# Reading an Antibody Interface with a Cold Shock Domain Protein

The target, a cold shock domain-containing protein from a Deltaproteobacteria bacterium: MPAGPKSKGKIKKMVRDRGFGFIRGDDGKEVFFHRSGLNAGEYDVLNEGDIVEYIVQEGPRGARAEHVRHATAESATA

The starting antibody Fv: VH: QVQLVQSGAEVKKPGSSVKVSCKASGGNFNNLDISWVRQAPGQGLEWMGGIIIRYDATNYAQKFQGRVTITADESSAYMELSSLRSEDTAVYYCATIPLDREYGAFDYWGQGTLVTVSS VL: DIQMTQSPSTLSASVGDRVTITCRASQNINTSLAWYQQKPGKAPNLLIYKASNLWTGVPSRFSGSGSGTEFTLTISSLQPDDLATYYCQQSRNIKTFGQGTKVEVK

Predicted starting complex, target first:
């Protein structure tokens, strides 16, 4: 169940041996994500260059993206 | 060269908790990914979880979810394991990968901390 | 979880022998595989990362190969210093270790 405002961006880099990556948001900000913030299997279907939706979560050391998934056809059109 | 120095051995009763520290030196702590790996006597290595310091991003093995908490301050990582049982008797290692590495192999290890759980 | 199975569990060999240890993953891990050496009473030491890359300072008699689900660690000519337990570890999805291979001298 997605909650909170959705952000949209493009996966800039994935480091698969480490389970993380970075998204360049449509707002121009780069945001970190890790497989632990995703459901099982979701990390493995993502690729660099994919257009994604995500929710920004604030933490003690900065923001990170959670619930990263491929944007729908509606979300992919900007 | 990153060096990892862990806190000393502990003897604990069943049902209690233990918190092991891992102090990093010789590098930029904020750029480390620190994991905890344990080894019961005569047994193999078991990954428990880790923390990417820069992003406070924790990830835990399913077996330990709900019992382990990994945290960090400016120079040390901590692993707390709760509801201890005799099966938790092991040497606990911290191990690290610099954040800028693209491999998932641990290139530096602490010396290990023996935790003994006995009544 | 991705299970890692090593074989053999124990291996006896003579100094100078070629030693091969295998590691099988329960699912495809591409090349996200490391090998470690551990001597009694000590922390493990990294030998190989990304299946085939020799870590700094590791003797060239060690080599790694494989991808997907089948991996090998080879010691081309066993030395006394190589008597230890060896572990593989995958990092494709969380981290899991094989159960270890103890190398002993005949």
């Amino acid at each position: 169940m997605p909650a909170g405002p959705k952000s949209k961006g493009k996966i800039k880099k994935m480091v698969r041996d480490r389970g993380f990556g970075f998204i360049r948001g449509d707002d121009g900000k780069e945001v970190f994500f890790h497989r632990s913030g995703l459901n099982a299997g979701e990390y493995d279907v993502l690729n660099e260059g994919d257009i994604v939706e995500y929710i920004v979560q604030e933490g003690p050391r900065g923001a990170r993206a959670e619930h990263v998934r491929h944007a729908t056809a509606e979300s992919a059109t900007a | 060269q990153v060096q990892l120095v862990q806190s000393g051995a502990e003897v604990k009763k069943p049902g209690s908790s233990v918190k092991v520290s891992c102090k990093a030196s010789g590098g930029n702590f904020n750029n480390l990914d620190i994991s905890w790996v344990r080894q019961a006597p005569g047994q193999g290595l078991e990954w428990m979880g880790g923390i990417i310091i820069r992003y406070d991003a924790t990830n835990y093995a399913q077996k330990f979810q709900g019992r382990v908490t990994i945290t960090a301050d400016e120079s040390s990582a901590y692993m707390e394991l709760s509801s201890l049982r005799s099966e938790d008797t092991a040497v606990y290692y911290c191990a690290t990968i610099p954040l800028d590495r693209e491999y998932g192999a641990f290139d530096y290890w602490g010396q290990g901390t023996l935790v003994t759980v006995s009544s | 979880d991705i299970q890692m199975t090593q074989s053999p569990s124990t291996l006896s060999a003579s100094v100078g022998d070629r030693v091969t240890i295998t590691c099988r993953a329960s699912q495809n891990i591409n090349t996200s595989l490391a090998w470690y050496q551990q001597k009694p009473g000590k922390a493990p030491n990294l030998l190989i990362y990304k299946a085939s890359n020799l870590w700094t300072g590791v003797p060239s008699r060690f080599s790694g190969s494989g991808s997907g689900t089948e991996f090998t660690l080879t010691i081309s000519s066993l030395q006394p210093d190589d008597l230890a337990t060896y572990y593989c570890q995958q990092s494709r999805n969380i981290k899991t270790f094989g159960q270890g291979t103890k190398v002993e001298v005949k």

The site combines an aromatic strand surface (Phe20, Phe22, Phe32, His34) with charged residues, including Lys13, Asp17, Arg18, Arg35 and Arg61. Antibody residues are marked HC (heavy chain) or LC (light chain) and numbered sequentially along each chain; unmarked residues are the target's.

All structures and binding effects here come from computation, not measurement. Each trial modifies the working design, the best one so far.

## Trial 1

Q: Can the HC D33E/I53Y variant be expected to out-bind the starting design?

A: Yes, it can, and it becomes the working design. In CDR-H1, the longer HC Glu33 preserves the salt bridge with Arg18. In CDR-H2, HC Tyr53 keeps the backbone hydrogen bond to Arg61 and adds packing against it, although HC Leu99 leaves Phe20. Aromatic rings suit arginine's flat, charged end, but either replacement could be responsible.

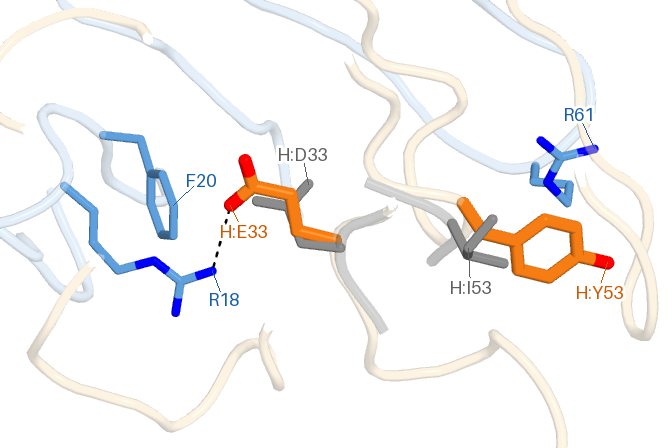
HC D33E/I53Y with Arg18, Phe20 and Arg61, showing old side chains in gray, new in orange and target residues in blue. Throughout, dashed lines are the polar contacts of just the one model drawn; the text goes by what most predictions agree on, which may be fewer bonds.

## Trial 2

Q: Is HC A57V/D100K predicted to be deleterious to binding?

A: No; it is advantageous, and both replacements carry forward. HC Ala57 lay against Phe32, whereas the larger valine meets His34. Nearby, HC Tyr55 gives up Phe22 but gains Gly62 and a backbone hydrogen bond to Arg64. In CDR-H3, HC position 100 only grazes Arg18 with either charge. The resettling of CDR-H2 may explain the gain, though neither replacement is tested alone.

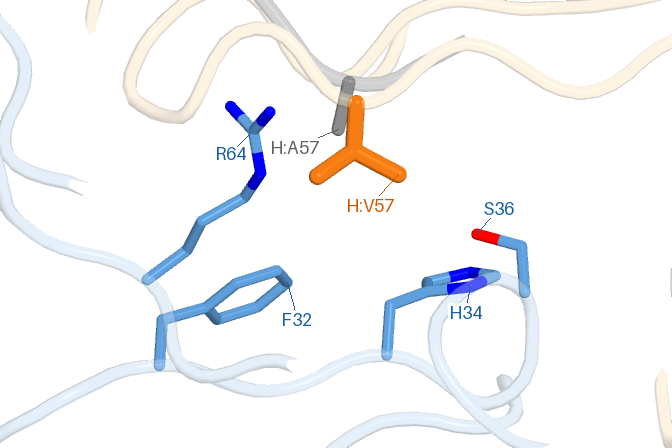
HC A57V with Phe32, His34, Ser36 and Arg64.

## Trial 3

Q: Is HC I97W/LC N93Y expected to bind the target worse?

A: Yes, far worse, and no reliable complex emerges. HC Ile97 in CDR-H3 had rested against Arg18, and LC Asn93 in CDR-L3 against Arg35. One or both large rings may crowd these contacts.

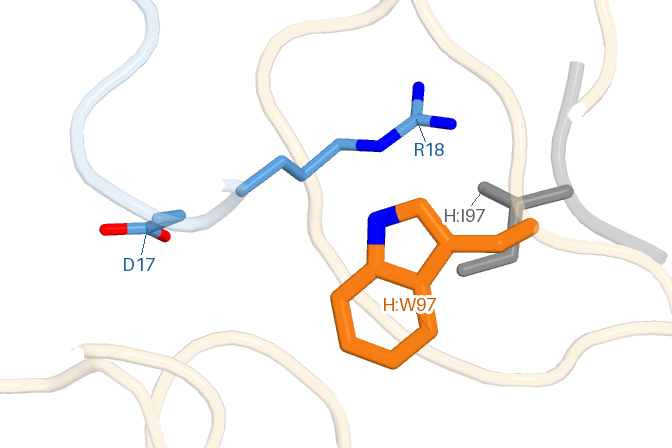
HC I97W placed on the earlier pose, with Asp17 and Arg18.

## Trial 4

Q: Can HC P98F/E102M out-bind the working design in the prediction?

A: No, it falls short. HC Phe98 retains proline's backbone hydrogen bond to Arg18. HC Met102 packs against Lys13 and Val15, but cannot form glutamate's salt bridge with Lys13. That loss is a plausible cause, although removing proline may also loosen CDR-H3.

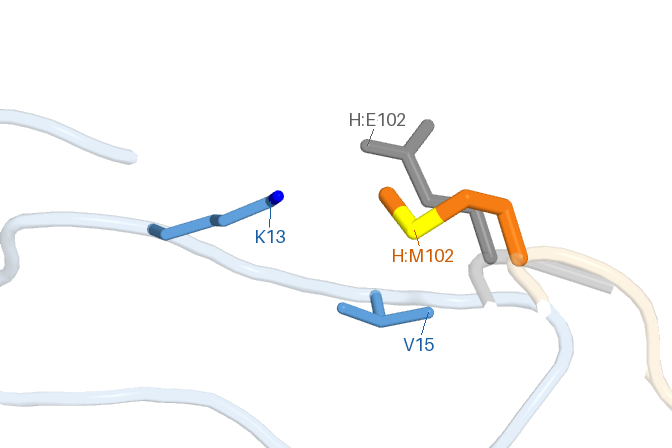
HC E102M with Lys13 and Val15.

## Trial 5

Q: Is HC Y53L/Y103T deleterious to modelled binding?

A: Yes, severely, leaving the binding pose uncertain. HC Tyr53 had packed and hydrogen-bonded with Arg61, while HC Tyr103 only brushed Asp17 and Arg18. Losing the ring beside Arg61 may matter, but HC Tyr103 could also support the shape of CDR-H3.

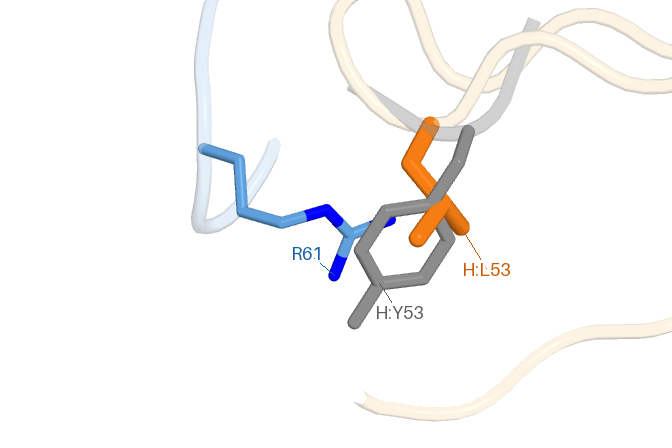
HC Y53L placed on the earlier pose, with Arg61.

## Trial 6

Q: Is the HC N59Q/G104Y variant predicted to bind worse?

A: Yes, much worse, with no dependable pose. HC Asn59 in CDR-H2 had hydrogen-bonded to Ser36, and glutamine may overreach. HC Gly104 in CDR-H3 sat at the fringe of Asp17 and Arg18, where a tyrosine may not fit.

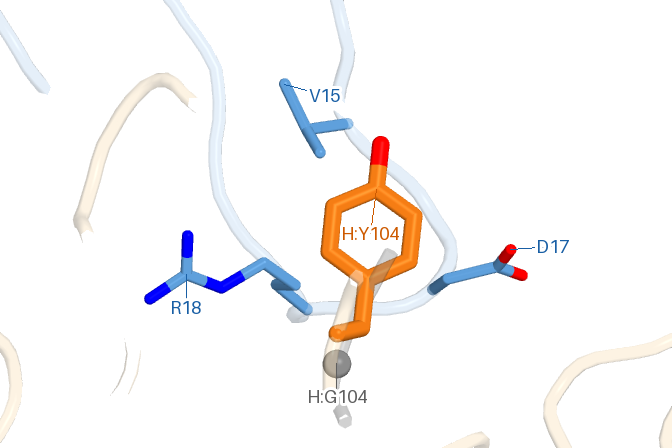
HC G104Y with Val15, Asp17 and Arg18.

## Trial 7

Q: Can LC S32D be expected to out-bind the working design?

A: No, it falls far short. LC Ser32 in CDR-L1 had nestled against Asp17 and hydrogen-bonded to it. Aspartate instead puts one negative charge beside another, so repulsion is the likely cause. LC Asn93 also loses its packing with Arg35.

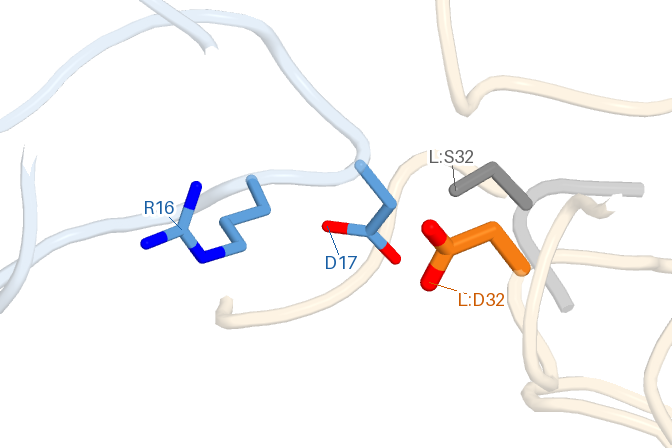
LC S32D with Arg16 and Asp17.

## Trial 8

Q: Is HC I52S/R101Q predicted to harm binding?

A: Yes, greatly. HC Ile52 had packed against Phe32, whereas serine only skims Arg18 and Phe20. HC Gln101 keeps arginine's backbone hydrogen bond to Arg18. The pose shifts, breaking the salt bridge from HC Glu33 to Arg18 and the packing of HC Tyr53 with Arg61. Serine may fill the space poorly, but its effect cannot be separated from glutamine's.

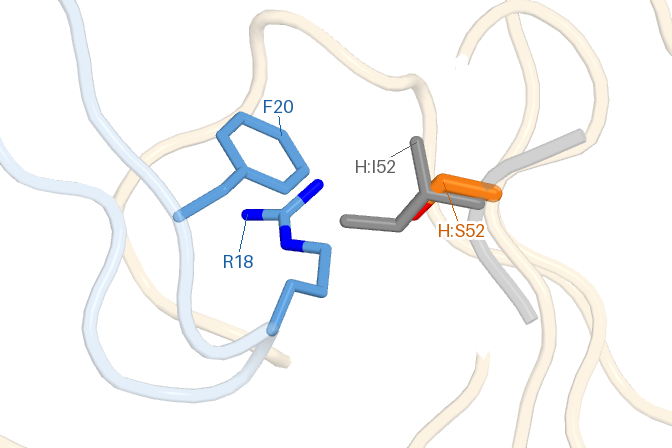
HC I52S with Arg18 and Phe20.

## Trial 9

Q: Is HC L99N going to bind worse in the model?

A: No, better, and it joins the working design. Asparagine keeps this CDR-H3 position's backbone hydrogen bond to Arg18 but gives up leucine's packing against Phe20. HC Ile52 also eases away from Phe32. These contacts do not explain the improvement.

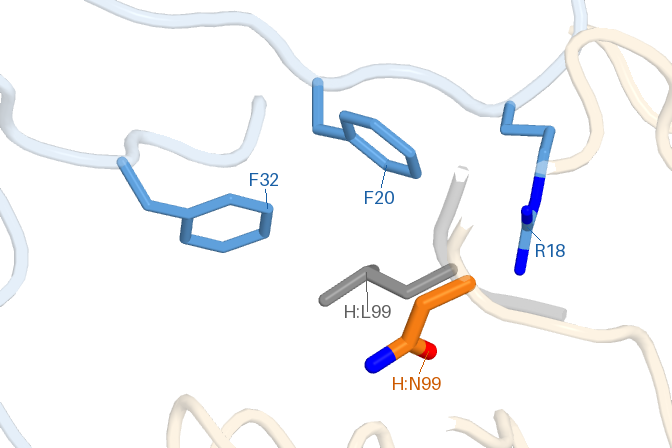
HC L99N with Arg18, Phe20 and Phe32.

## Trial 10

Q: Can HC E102P be expected to out-bind the updated working design?

A: No, it falls well short and yields no trustworthy pose. HC Glu102 had packed against Lys13 and Val15 and formed a salt bridge with Lys13. Like methionine earlier, proline removes the charge, and its rigid ring may additionally distort the loop.

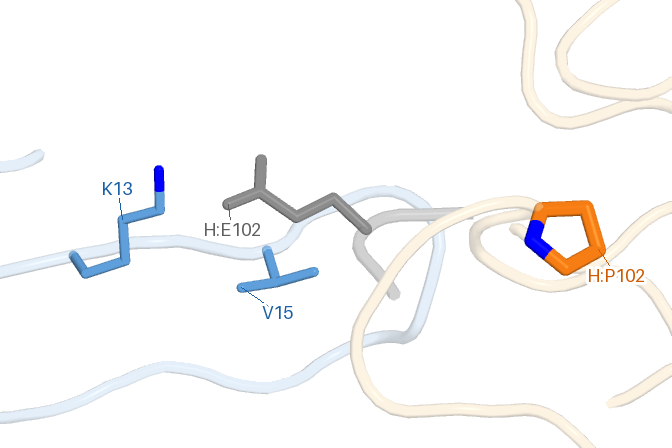
HC E102P placed on the earlier pose, with Lys13 and Val15.

## Trial 11

Q: Is HC Y55F/Y103F deleterious to predicted binding?

A: Yes, strongly, although each replacement removes only a hydroxyl. HC Phe55 still packs against Phe32, but the backbone hydrogen bond to Arg64 disappears. HC Phe103 brushes Asp17 and no longer Arg18. Such modest changes do not fully account for so large a drop.

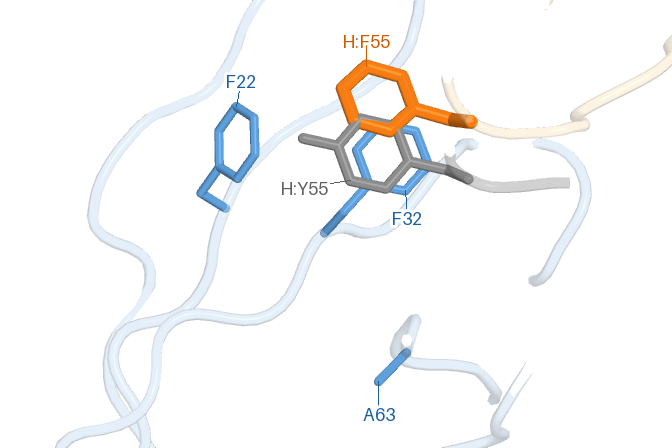
HC Y55F with Phe22, Phe32 and Ala63.

## Trial 12

Q: Is HC I52Y/G104L expected to bind worse?

A: Yes, far worse, and the model finds no convincing arrangement. HC Ile52 had lightly touched Phe20, Phe32 and His34, as HC Gly104 had Asp17 and Arg18. Light contact need not mean spare room, and either larger side chain may be a poor fit.

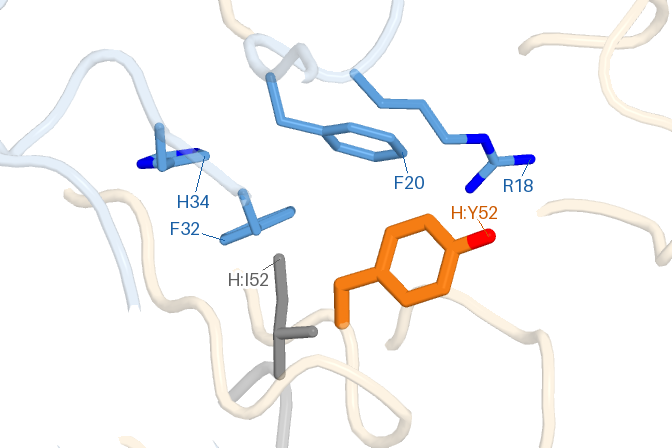
HC I52Y with Arg18, Phe20, Phe32 and His34.

## Trial 13

Q: Can HC I52W/Y55V out-bind the working design in the model?

A: No, it falls short by a wide margin. HC Trp52 turns isoleucine's glancing contacts into packing with Arg18, Phe20 and His34. HC Val55 keeps both the Phe32 packing and the backbone hydrogen bond to Arg64. The contacts leave this loss unexplained, and show that added packing does not guarantee a better prediction.

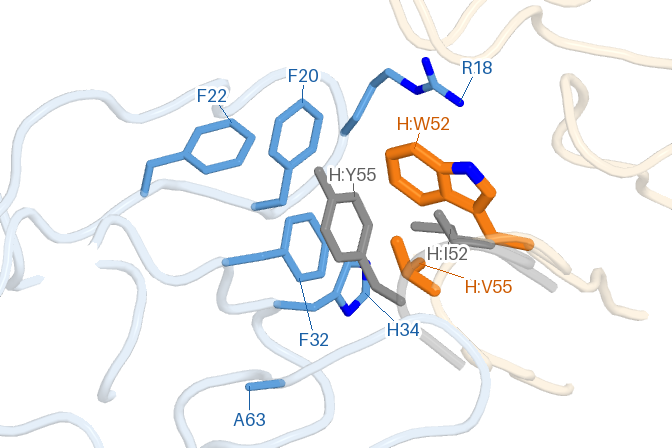
HC I52W/Y55V with Arg18, Phe20, Phe22, Phe32, His34 and Ala63.

## Trial 14

Q: Is HC T58K predicted to be deleterious?

A: No, it is about neutral, and threonine stays. Neither residue holds a lasting target contact from this CDR-H2 position, which probably explains the tolerance. Elsewhere, LC Lys50 gains packing with Asp17, to no clear benefit.

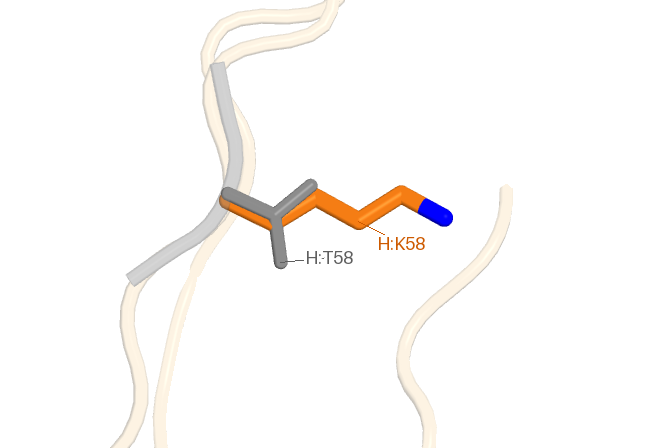
Close-up of HC T58K, with no target residue near enough to draw.

## Trial 15

Q: Is HC G104D expected to bind worse?

A: Yes, much worse. Aspartate packs against Arg18, which glycine only grazed, but LC Ser32 loses its packing with Asp17, LC Ser91 its hydrogen bond to the Asp17 backbone, and LC Asn93 its packing with Arg35. Together with the tyrosine and leucine variants, this suggests that a side chain here disturbs the fit.

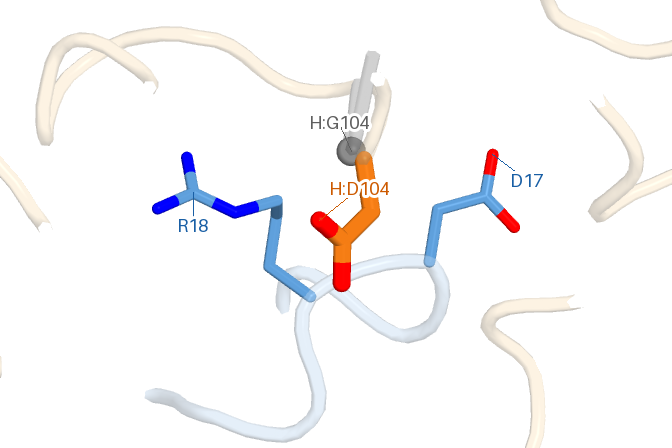
HC G104D with Asp17 and Arg18.

## What the Target Wants

The best design overall carries HC D33E/I53Y/A57V/L99N/D100K. It has a confidently modelled interface and is predicted to bind far better than the start.

Its sequence: VH: QVQLVQSGAEVKKPGSSVKVSCKASGGNFNNLEISWVRQAPGQGLEWMGGIIYRYDVTNYAQKFQGRVTITADESSAYMELSSLRSEDTAVYYCATIPNKREYGAFDYWGQGTLVTVSS VL: DIQMTQSPSTLSASVGDRVTITCRASQNINTSLAWYQQKPGKAPNLLIYKASNLWTGVPSRFSGSGSGTEFTLTISSLQPDDLATYYCQQSRNIKTFGQGTKVEVK

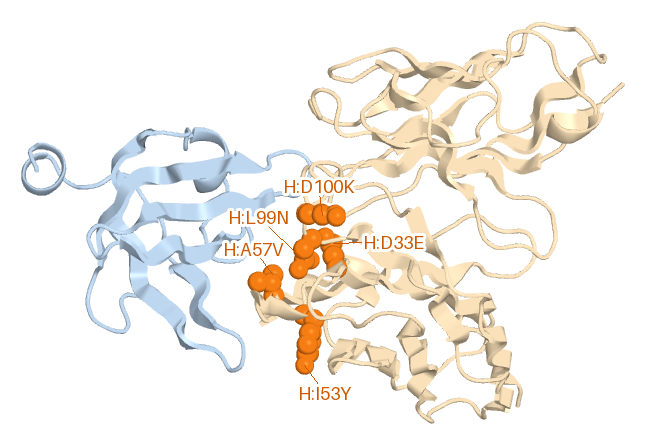
The final complex, with the target pale blue, the antibody pale orange and the replaced side chains as orange spheres.

The predictions favor surrounding Arg18 with an acid at HC Glu33, packing from HC Ile97, and backbone hydrogen bonds from HC Pro98, HC Asn99 and HC Arg101. Arg61 is suited by the ring of HC Tyr53 and the charge of HC Asp56. The aromatic surface takes HC Tyr55 against Phe32 and the compact HC Val57 against His34. Lys13 favors an acid at HC Glu102, while Asp17 favors a small, neutral hydrogen-bonding partner at LC Ser32.

The clearest things to avoid, each tested alone, are aspartate at LC position 32 or HC position 104, and proline at HC position 102. Paired replacements also suggest keeping HC Ile52, HC Tyr55 and HC Tyr103, and avoiding bulk at HC Gly104, though they cannot assign the loss to one position.